Q: Which surface does this antibody cover on its target, a YlmC/YmxH family sporulation protein from Paenisporosarcina?

Target sequence: MKFTDIQQKEFIEASDGRMLGFVNDARISKENGTIESFFLAEPKKMLELFSGNRPTIVIRLSDIKVIGKDVVIVQSRGSEQG

Starting heavy and light variable domains: VH: QVQLVQSGAEVKKPGASVKVSCKASGYISTINAAHWVRQAPGQGLEWMGNIIPSVGYVNYAEKFKNRVTMTRDTSISTAYMELSRLRSDDTAVYYCARANNQGALEYWGQGTLVTVSS VL: DIVMTQSPLSLPVTPGEPASISCRSSQNLLSFGEDYSLEWYLQKPGQSPQLLIYKASTRASGVPDRFSGSGSGTDFTLKISRVEAEDVGVYYCFQQLKVPHTFGQGTKVEIK

Backbone model:
Amino acid sequence: MKFTDIQQKEFIEASDGRMLGFVNDARISKENGTIESFFLAEPKKMLELFSGNRPTIVIRLSDIKVIGKDVVIVQSRGSEQG
Amino acid sequence: QVQLVQSGAEVKKPGASVKVSCKASGYISTINAAHWVRQAPGQGLEWMGNIIPSVGYVNYAEKFKNRVTMTRDTSISTAYMELSRLRSDDTAVYYCARANNQGALEYWGQGTLVTVSS
Amino acid sequence: DIVMTQSPLSLPVTPGEPASISCRSSQNLLSFGEDYSLEWYLQKPGQSPQLLIYKASTRASGVPDRFSGSGSGTDFTLKISRVEAEDVGVYYCFQQLKVPHTFGQGTKVEIK
């Protein structure tokens, strides 16, 4: 899977199904060159126009539960099934 | 305008199963979760579980995990909840609800009364 | 499980007066994006529940501005600035941070 492939997928919170956004950046380990996390953002054009600063959502790879065709299901660090 | 229409009331004996349907008219994304919430007579609301229709990802409350199955048919915009091994304390109105993009339960069905009596 | 505790459980009101409902969670409800996974629902007599507030403080579409939500961490409040006769019913807080998602016990608002 290419990075550009995952950038096309919408990230969804597993517990409630809320939309979290799309990958626009990644954190890479200096020690071994692996991806440690993704950074999600909402569309940037609205931020430029309305000067709203929202916290960047950080998704660790261990938060990923399902990678589908059009979506990625992630679980909040404070949420578990069962 | 989104409307959720649930299947009709049911009367069941203990030990039986019930399957409630919830059909959406109007547009709801298959990413938006479908939730099931029940309310026993004179009681509060109790969340049972949900499903994300696009991928079939489910979350069940542990209380129901061994007795409930939540499914969907996206081709007809319908979610289903099946509860097995019914007991008299499963008598309740069963609501479906659909989440908005923020995960909140914005759309609710009319409720389905399930009565379990011997 | 996260326990949601509402206070009061019964709230008789006079139309035109303010009302306030407290909801406390057994755990902090902070989620992704610094949002609180806390919602308020109203169930009017004989009706299905309806969404009032999500993310602790955001009003749902079509909800009058006399309704407001506030709070953070584990303490949340729903306020009605001027109660109207159509506001009677049972109010529930609801958390979606952890499975199982849980409602408060409900607060019955009625005209005295």

A: It covers the target's loop from Ala14 to Met19, neighbouring strand residues including Ile12, Val66, Val71 and Ile73, and a patch around Ile57 and Ser76. Numbering is sequential along each chain, and residues labelled heavy or light are the binder's. All structures and binding effects here are computed, not measured. The reference is the best design so far.

Q: Consider light F32Y+L97Q+H101R. Does it raise, lower or preserve binding?

A: It lowers predicted binding. In the reference, light Phe32 nestles against the target's Leu20, Ile57 and Ile59, while light His101 hydrogen-bonds to the target's Ser15 backbone. Arginine may fit poorly there, but the variant cannot be placed reliably, so the cause is uncertain.

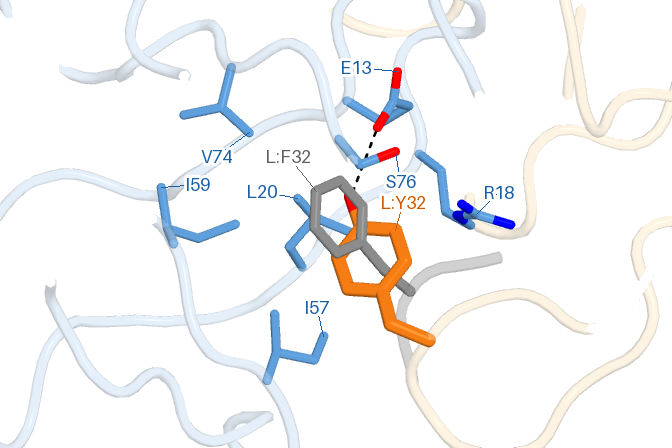
Light F32Y near target Leu20, Ile57 and Ile59, with the old side chain gray, the new one orange and target residues blue. Each close-up shows one of several predicted models, with close polar atoms joined by dashes; only those that persist from model to model count as bonds in the text.

Q: Weaker or stronger: heavy Y57K+Q102V+G103S?

A: Much weaker, by prediction. Heavy Tyr57, in CDR-H2, lies against the target's Ala14, Lys65, Val66 and Ile73. Lysine would bring like charge toward Lys65, though no dependable structure emerges to show this.

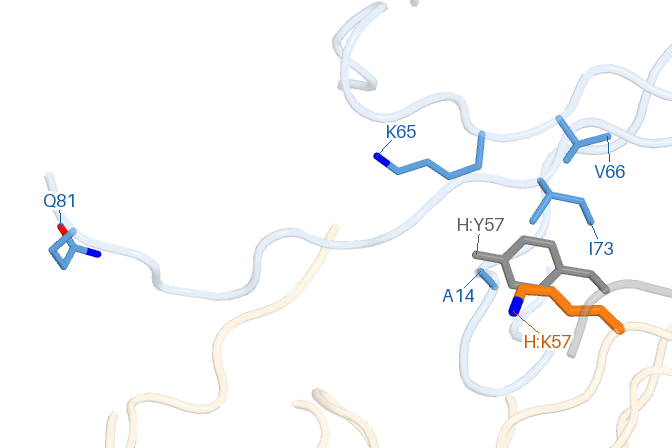
Heavy Y57K beside target Ala14, Lys65, Val66 and Ile73.

Q: Is heavy Y57M+G103E with light L97T a better binder than the reference?

A: No, it is predicted to be far poorer. Methionine lacks the ring of heavy Tyr57, and glutamate at heavy 103 could repel the target's nearby Asp16. Both are guesses, since the binding mode is unresolved.

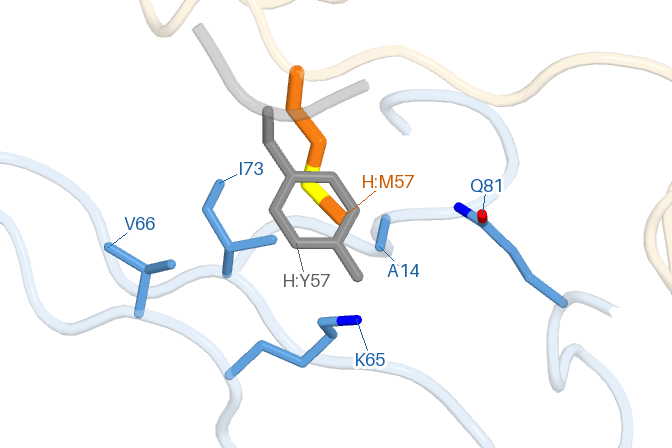
Heavy Y57M beside target Ala14, Lys65, Val66 and Ile73.

Q: Does light L97P sacrifice binding strength?

A: No, predicted strength is about preserved. Light Leu97 only grazes the target's Ser15 and Ser79, so little seems lost when proline makes no lasting contact.

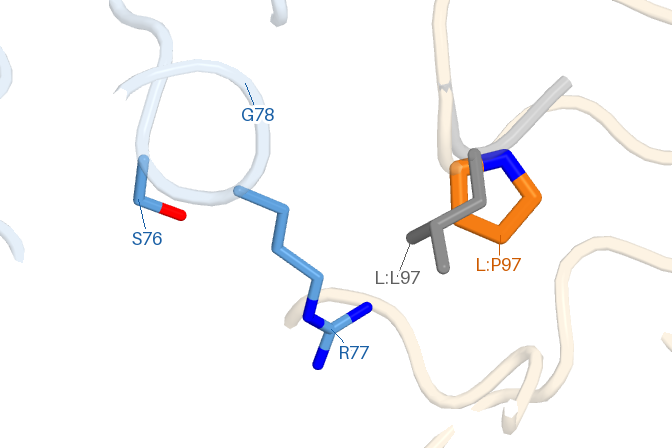
Light L97P near target Ser76, Arg77 and Gly78.

Q: Determine whether binding rises after heavy Y57L+N59S with light F32D.

A: No, it falls sharply in the prediction. Two aromatic rings go, along with heavy Asn59, which hydrogen-bonds to the target's Ala14 backbone. Aspartate should suit the greasy patch under light Phe32 poorly, but there is no trustworthy structure to check.

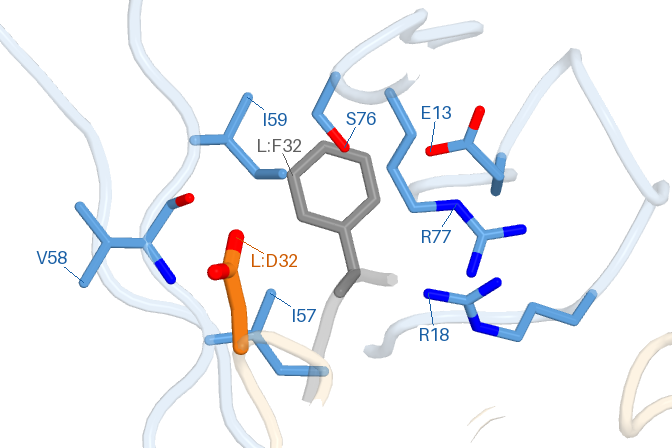
Light F32D near target Glu13, Arg18, Ile57 and Ile59.

Q: Consider heavy I31P with light S37D+Q96L. What happens to binding?

A: Predicted binding rises, and this becomes the reference. Light Ser37 hardly reaches the target, whereas aspartate forms salt bridges with its Arg18 and Arg77. That plausibly outweighs looser packing on target Ile12, Met19 and Val71 by heavy Pro31, and the backbone hydrogen bond to target Ser15 lost at light 96. No mutation is tested alone, however.

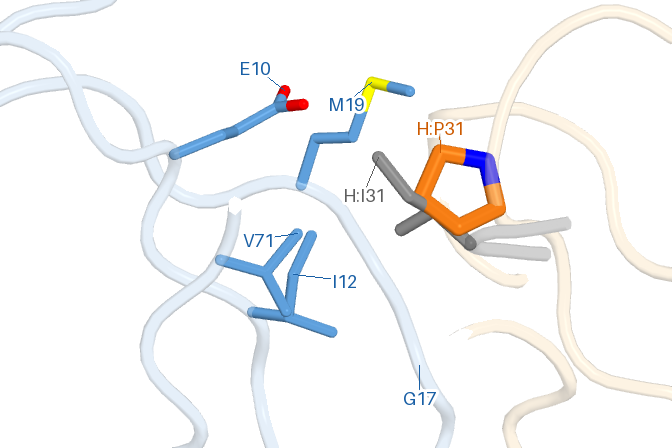
Heavy I31P near target Ile12, Met19 and Val71.

Q: Weaker or stronger: heavy A33N+Y57N with light L97D?

A: Far weaker, as modelled, with no clear binding mode. Polar side chains replace heavy Tyr57 on its hydrophobic patch and light Leu97, which now rests on target Arg77. Lost packing is a possible cause.

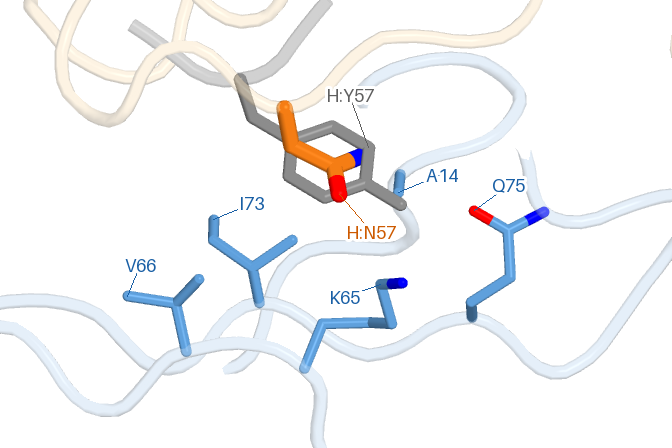
Heavy Y57N beside target Ala14, Val66 and Ile73.

Q: Does heavy Y57D with light D37Q+L97A make a better binder?

A: No, the prediction is far poorer. Heavy Asp57 gains a salt bridge to target Lys65 but gives up tyrosine's packing. Light Gln37 loses both arginine salt bridges, and light Ala97 loses touch with target Arg77. One new charge pair apparently cannot repay all that.

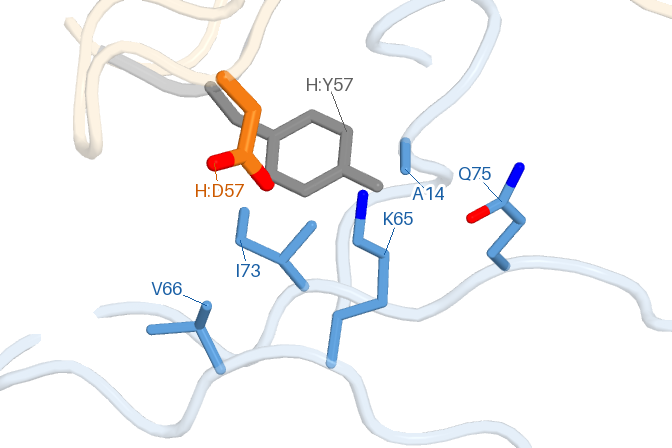
Heavy Y57D beside target Lys65, Val66 and Ile73.

Q: Does light F32H+L96N+L97I sacrifice strength?

A: No, computed strength holds about level. Light His32 loses target Leu20 but stays on Ile57 and hydrogen-bonds to Ser76. Light Asn96 and Ile97 keep their predecessors' packing, and the former adds a backbone hydrogen bond to target Arg77. The trades seem to cancel.

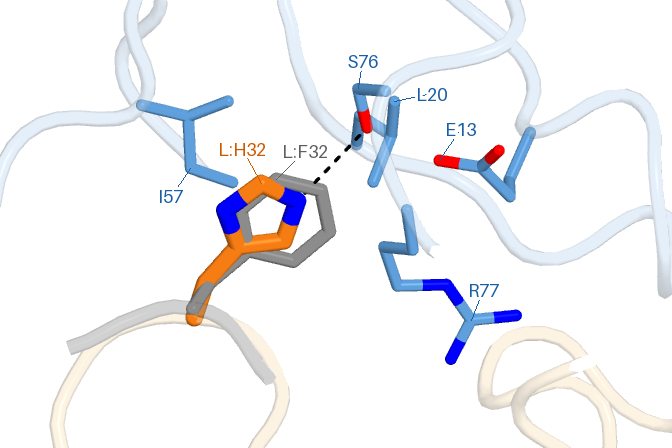
Light F32H near target Leu20, Ile57, Ser76 and Arg77.

Q: Determine whether binding rises after heavy G103S with light D37S+V99H.

A: No, predicted binding drops steeply. The charge of light Asp37 disappears, and a bulkier residue replaces light Val99 against target Ser15. Either could matter, but the modelled complex is too uncertain to say.

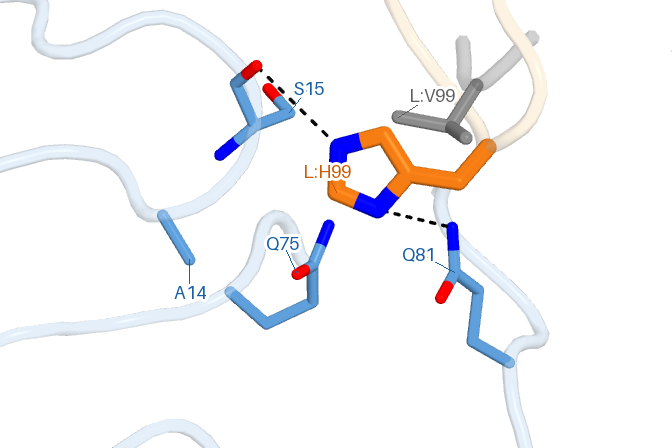
Light V99H near target Ala14 and Ser15.

Q: Consider light S31Y. Does it raise, lower or preserve binding?

A: It raises predicted binding and is carried forward. In CDR-L1, serine's hydrogen bond to target Arg77 gives way to a tyrosine that packs on Arg18 and Gly78 and hydrogen-bonds to Glu13. Light Phe32 also gains a backbone hydrogen bond with target Gly78. The longer reach and broad ring apparently outweigh losing light Asp37's bridge to Arg77.

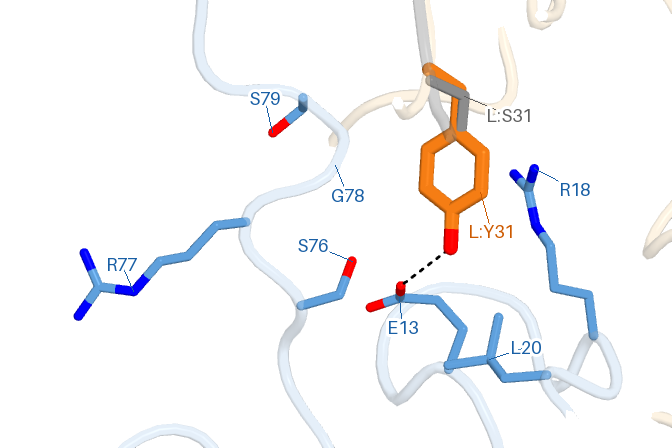
Light S31Y among target Glu13, Arg18, Arg77 and Gly78.

Q: Weaker or stronger: heavy S54V+A99R+N100S?

A: Stronger in the prediction, making it the new reference. Heavy Ala99, in CDR-H3, merely brushes target Asp16, while arginine forms a salt bridge with it, despite nearing Arg18. Heavy Val54 packs on target Val71, which serine scarcely reaches. Both may help. Heavy 100 makes no stable contact either way, and heavy Asn101 loses its backbone hydrogen bond to target Met19.

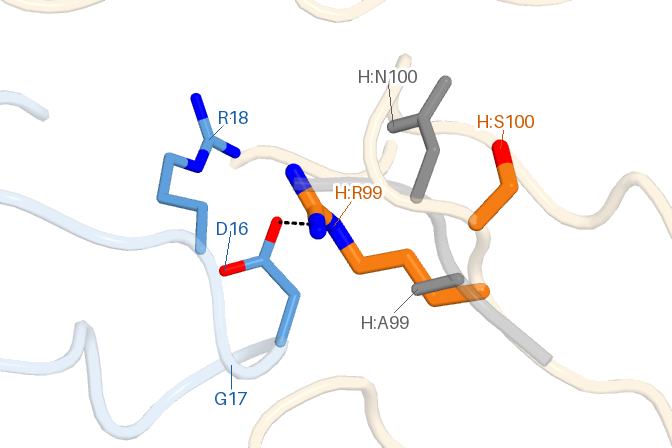
Heavy A99R+N100S near target Asp16, Gly17 and Arg18.

Q: Is the light N28Y+F32Y+E34Y variant a better binder?

A: No, the two are predicted to be on par. Light Tyr32 keeps phenylalanine's contacts and adds target Pro55, and light Tyr34 adds target Arg54, but light Tyr28 loosens on target Gln81. Extra rings here bring no evident net gain.

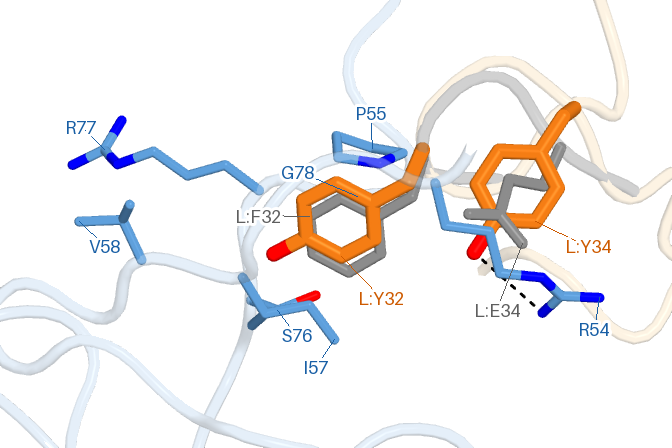
Light F32Y+E34Y near target Arg54, Pro55 and Ile57.

Q: Does heavy P31R+N32E+I52M sacrifice strength?

A: Yes, predicted strength suffers. Heavy Arg31 trades packing on target Ile12 for a salt bridge to Glu10, heavy Met52 exchanges target Ile73 for Ile12, and heavy Glu32 finds no partner. The original hydrophobic fit may be worth more than the new charge pair.

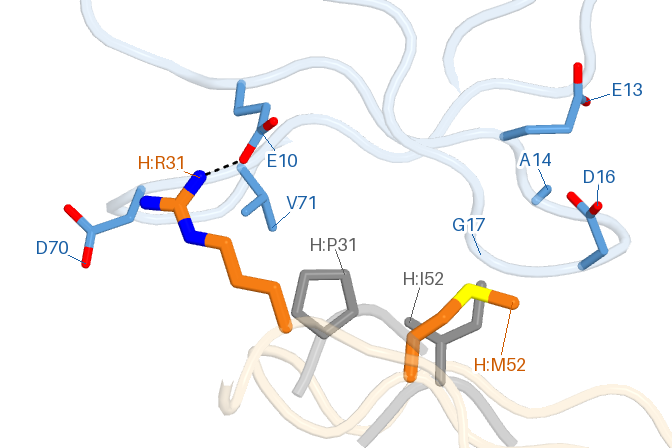
Heavy I52M+P31R near target Glu10, Ala14 and Gly17.

Q: Determine whether binding rises after heavy N32T+A33Q+Y57W.

A: No, computed binding falls a long way. Heavy Trp57 touches the same residues as tyrosine, and heavy Gln33 adds a hydrogen bond to the target's Gly17 backbone. Heavy Pro31 slips off target Ile12 and light Asn28 off Gln81, but the contacts do not explain so large a drop.

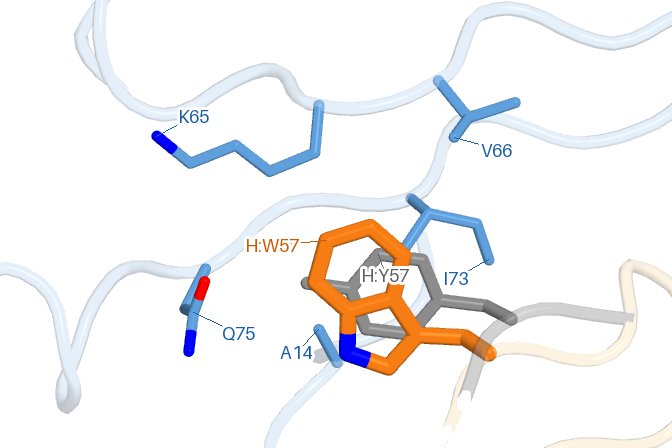
Heavy Y57W beside target Ala14, Lys65, Val66 and Ile73.

Q: Consider light Y31E+L96Y+K98L. How does binding respond?

A: Predicted binding declines. Light Glu31 pairs with target Arg18 but sits near the like-charged Glu13, tyrosine's former hydrogen-bond partner. Light Tyr96 loses leucine's backbone hydrogen bond to target Arg18, and light Leu98 loses lysine's contact with Ser79. The cost may be shared.

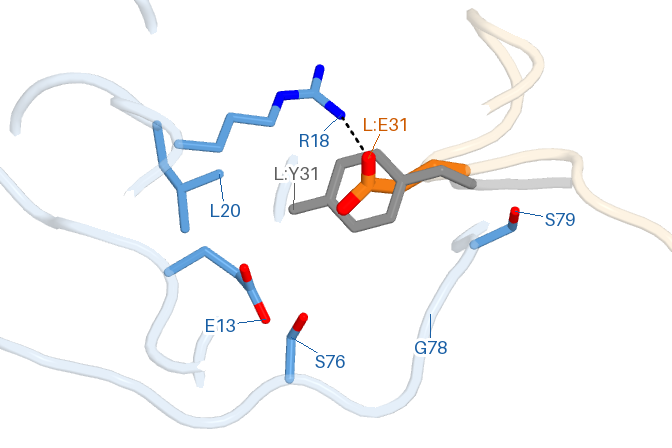
Light Y31E near target Glu13, Arg18 and Gly78.

Q: Which design is best overall?

A: The one carrying heavy I31P+S54V+A99R+N100S and light S31Y+S37D+Q96L. It is predicted to bind far better than the start, with a confidently modelled interface.

Its sequences: VH: QVQLVQSGAEVKKPGASVKVSCKASGYISTPNAAHWVRQAPGQGLEWMGNIIPVVGYVNYAEKFKNRVTMTRDTSISTAYMELSRLRSDDTAVYYCARRSNQGALEYWGQGTLVTVSS VL: DIVMTQSPLSLPVTPGEPASISCRSSQNLLYFGEDYDLEWYLQKPGQSPQLLIYKASTRASGVPDRFSGSGSGTDFTLKISRVEAEDVGVYYCFQLLKVPHTFGQGTKVEIK

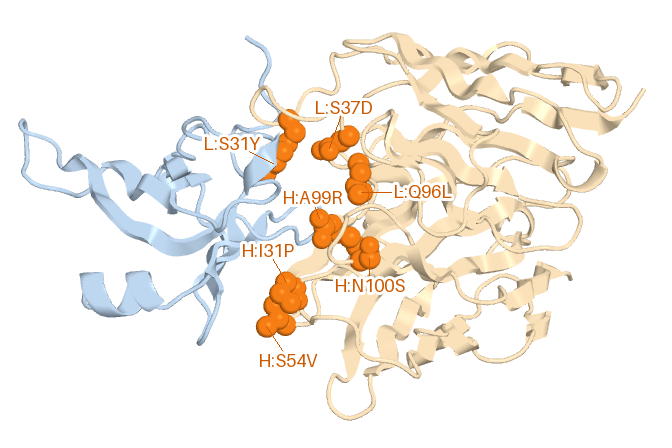
The final complex, with the target pale blue, the binder pale orange and side chains that differ from the start as orange spheres.

Q: What does this target want from a binder?

A: The predictions favor complementary charges around its central loop: arginine at heavy 99 for Asp16 and aspartate at light 37 for Arg18. Heavy Asn50, heavy Asn59 and light His101 hydrogen-bond to that loop's backbone. Tyrosine at light 31, spanning target Glu13, Arg18 and Gly78, is the only gain traced to a single mutation.

They also favor heavy Tyr57 with hydrophobic residues at heavy 52, 54 and 55 over the target's Ala14, Val66, Val71 and Ile73, and a ring at light 32 against Ile57. Every variant replacing heavy Tyr57 or light Asp37 fares far worse, though always alongside other mutations. Those replacements are best avoided, as are trading packing for a lone salt bridge and placing an acid beside target Glu13.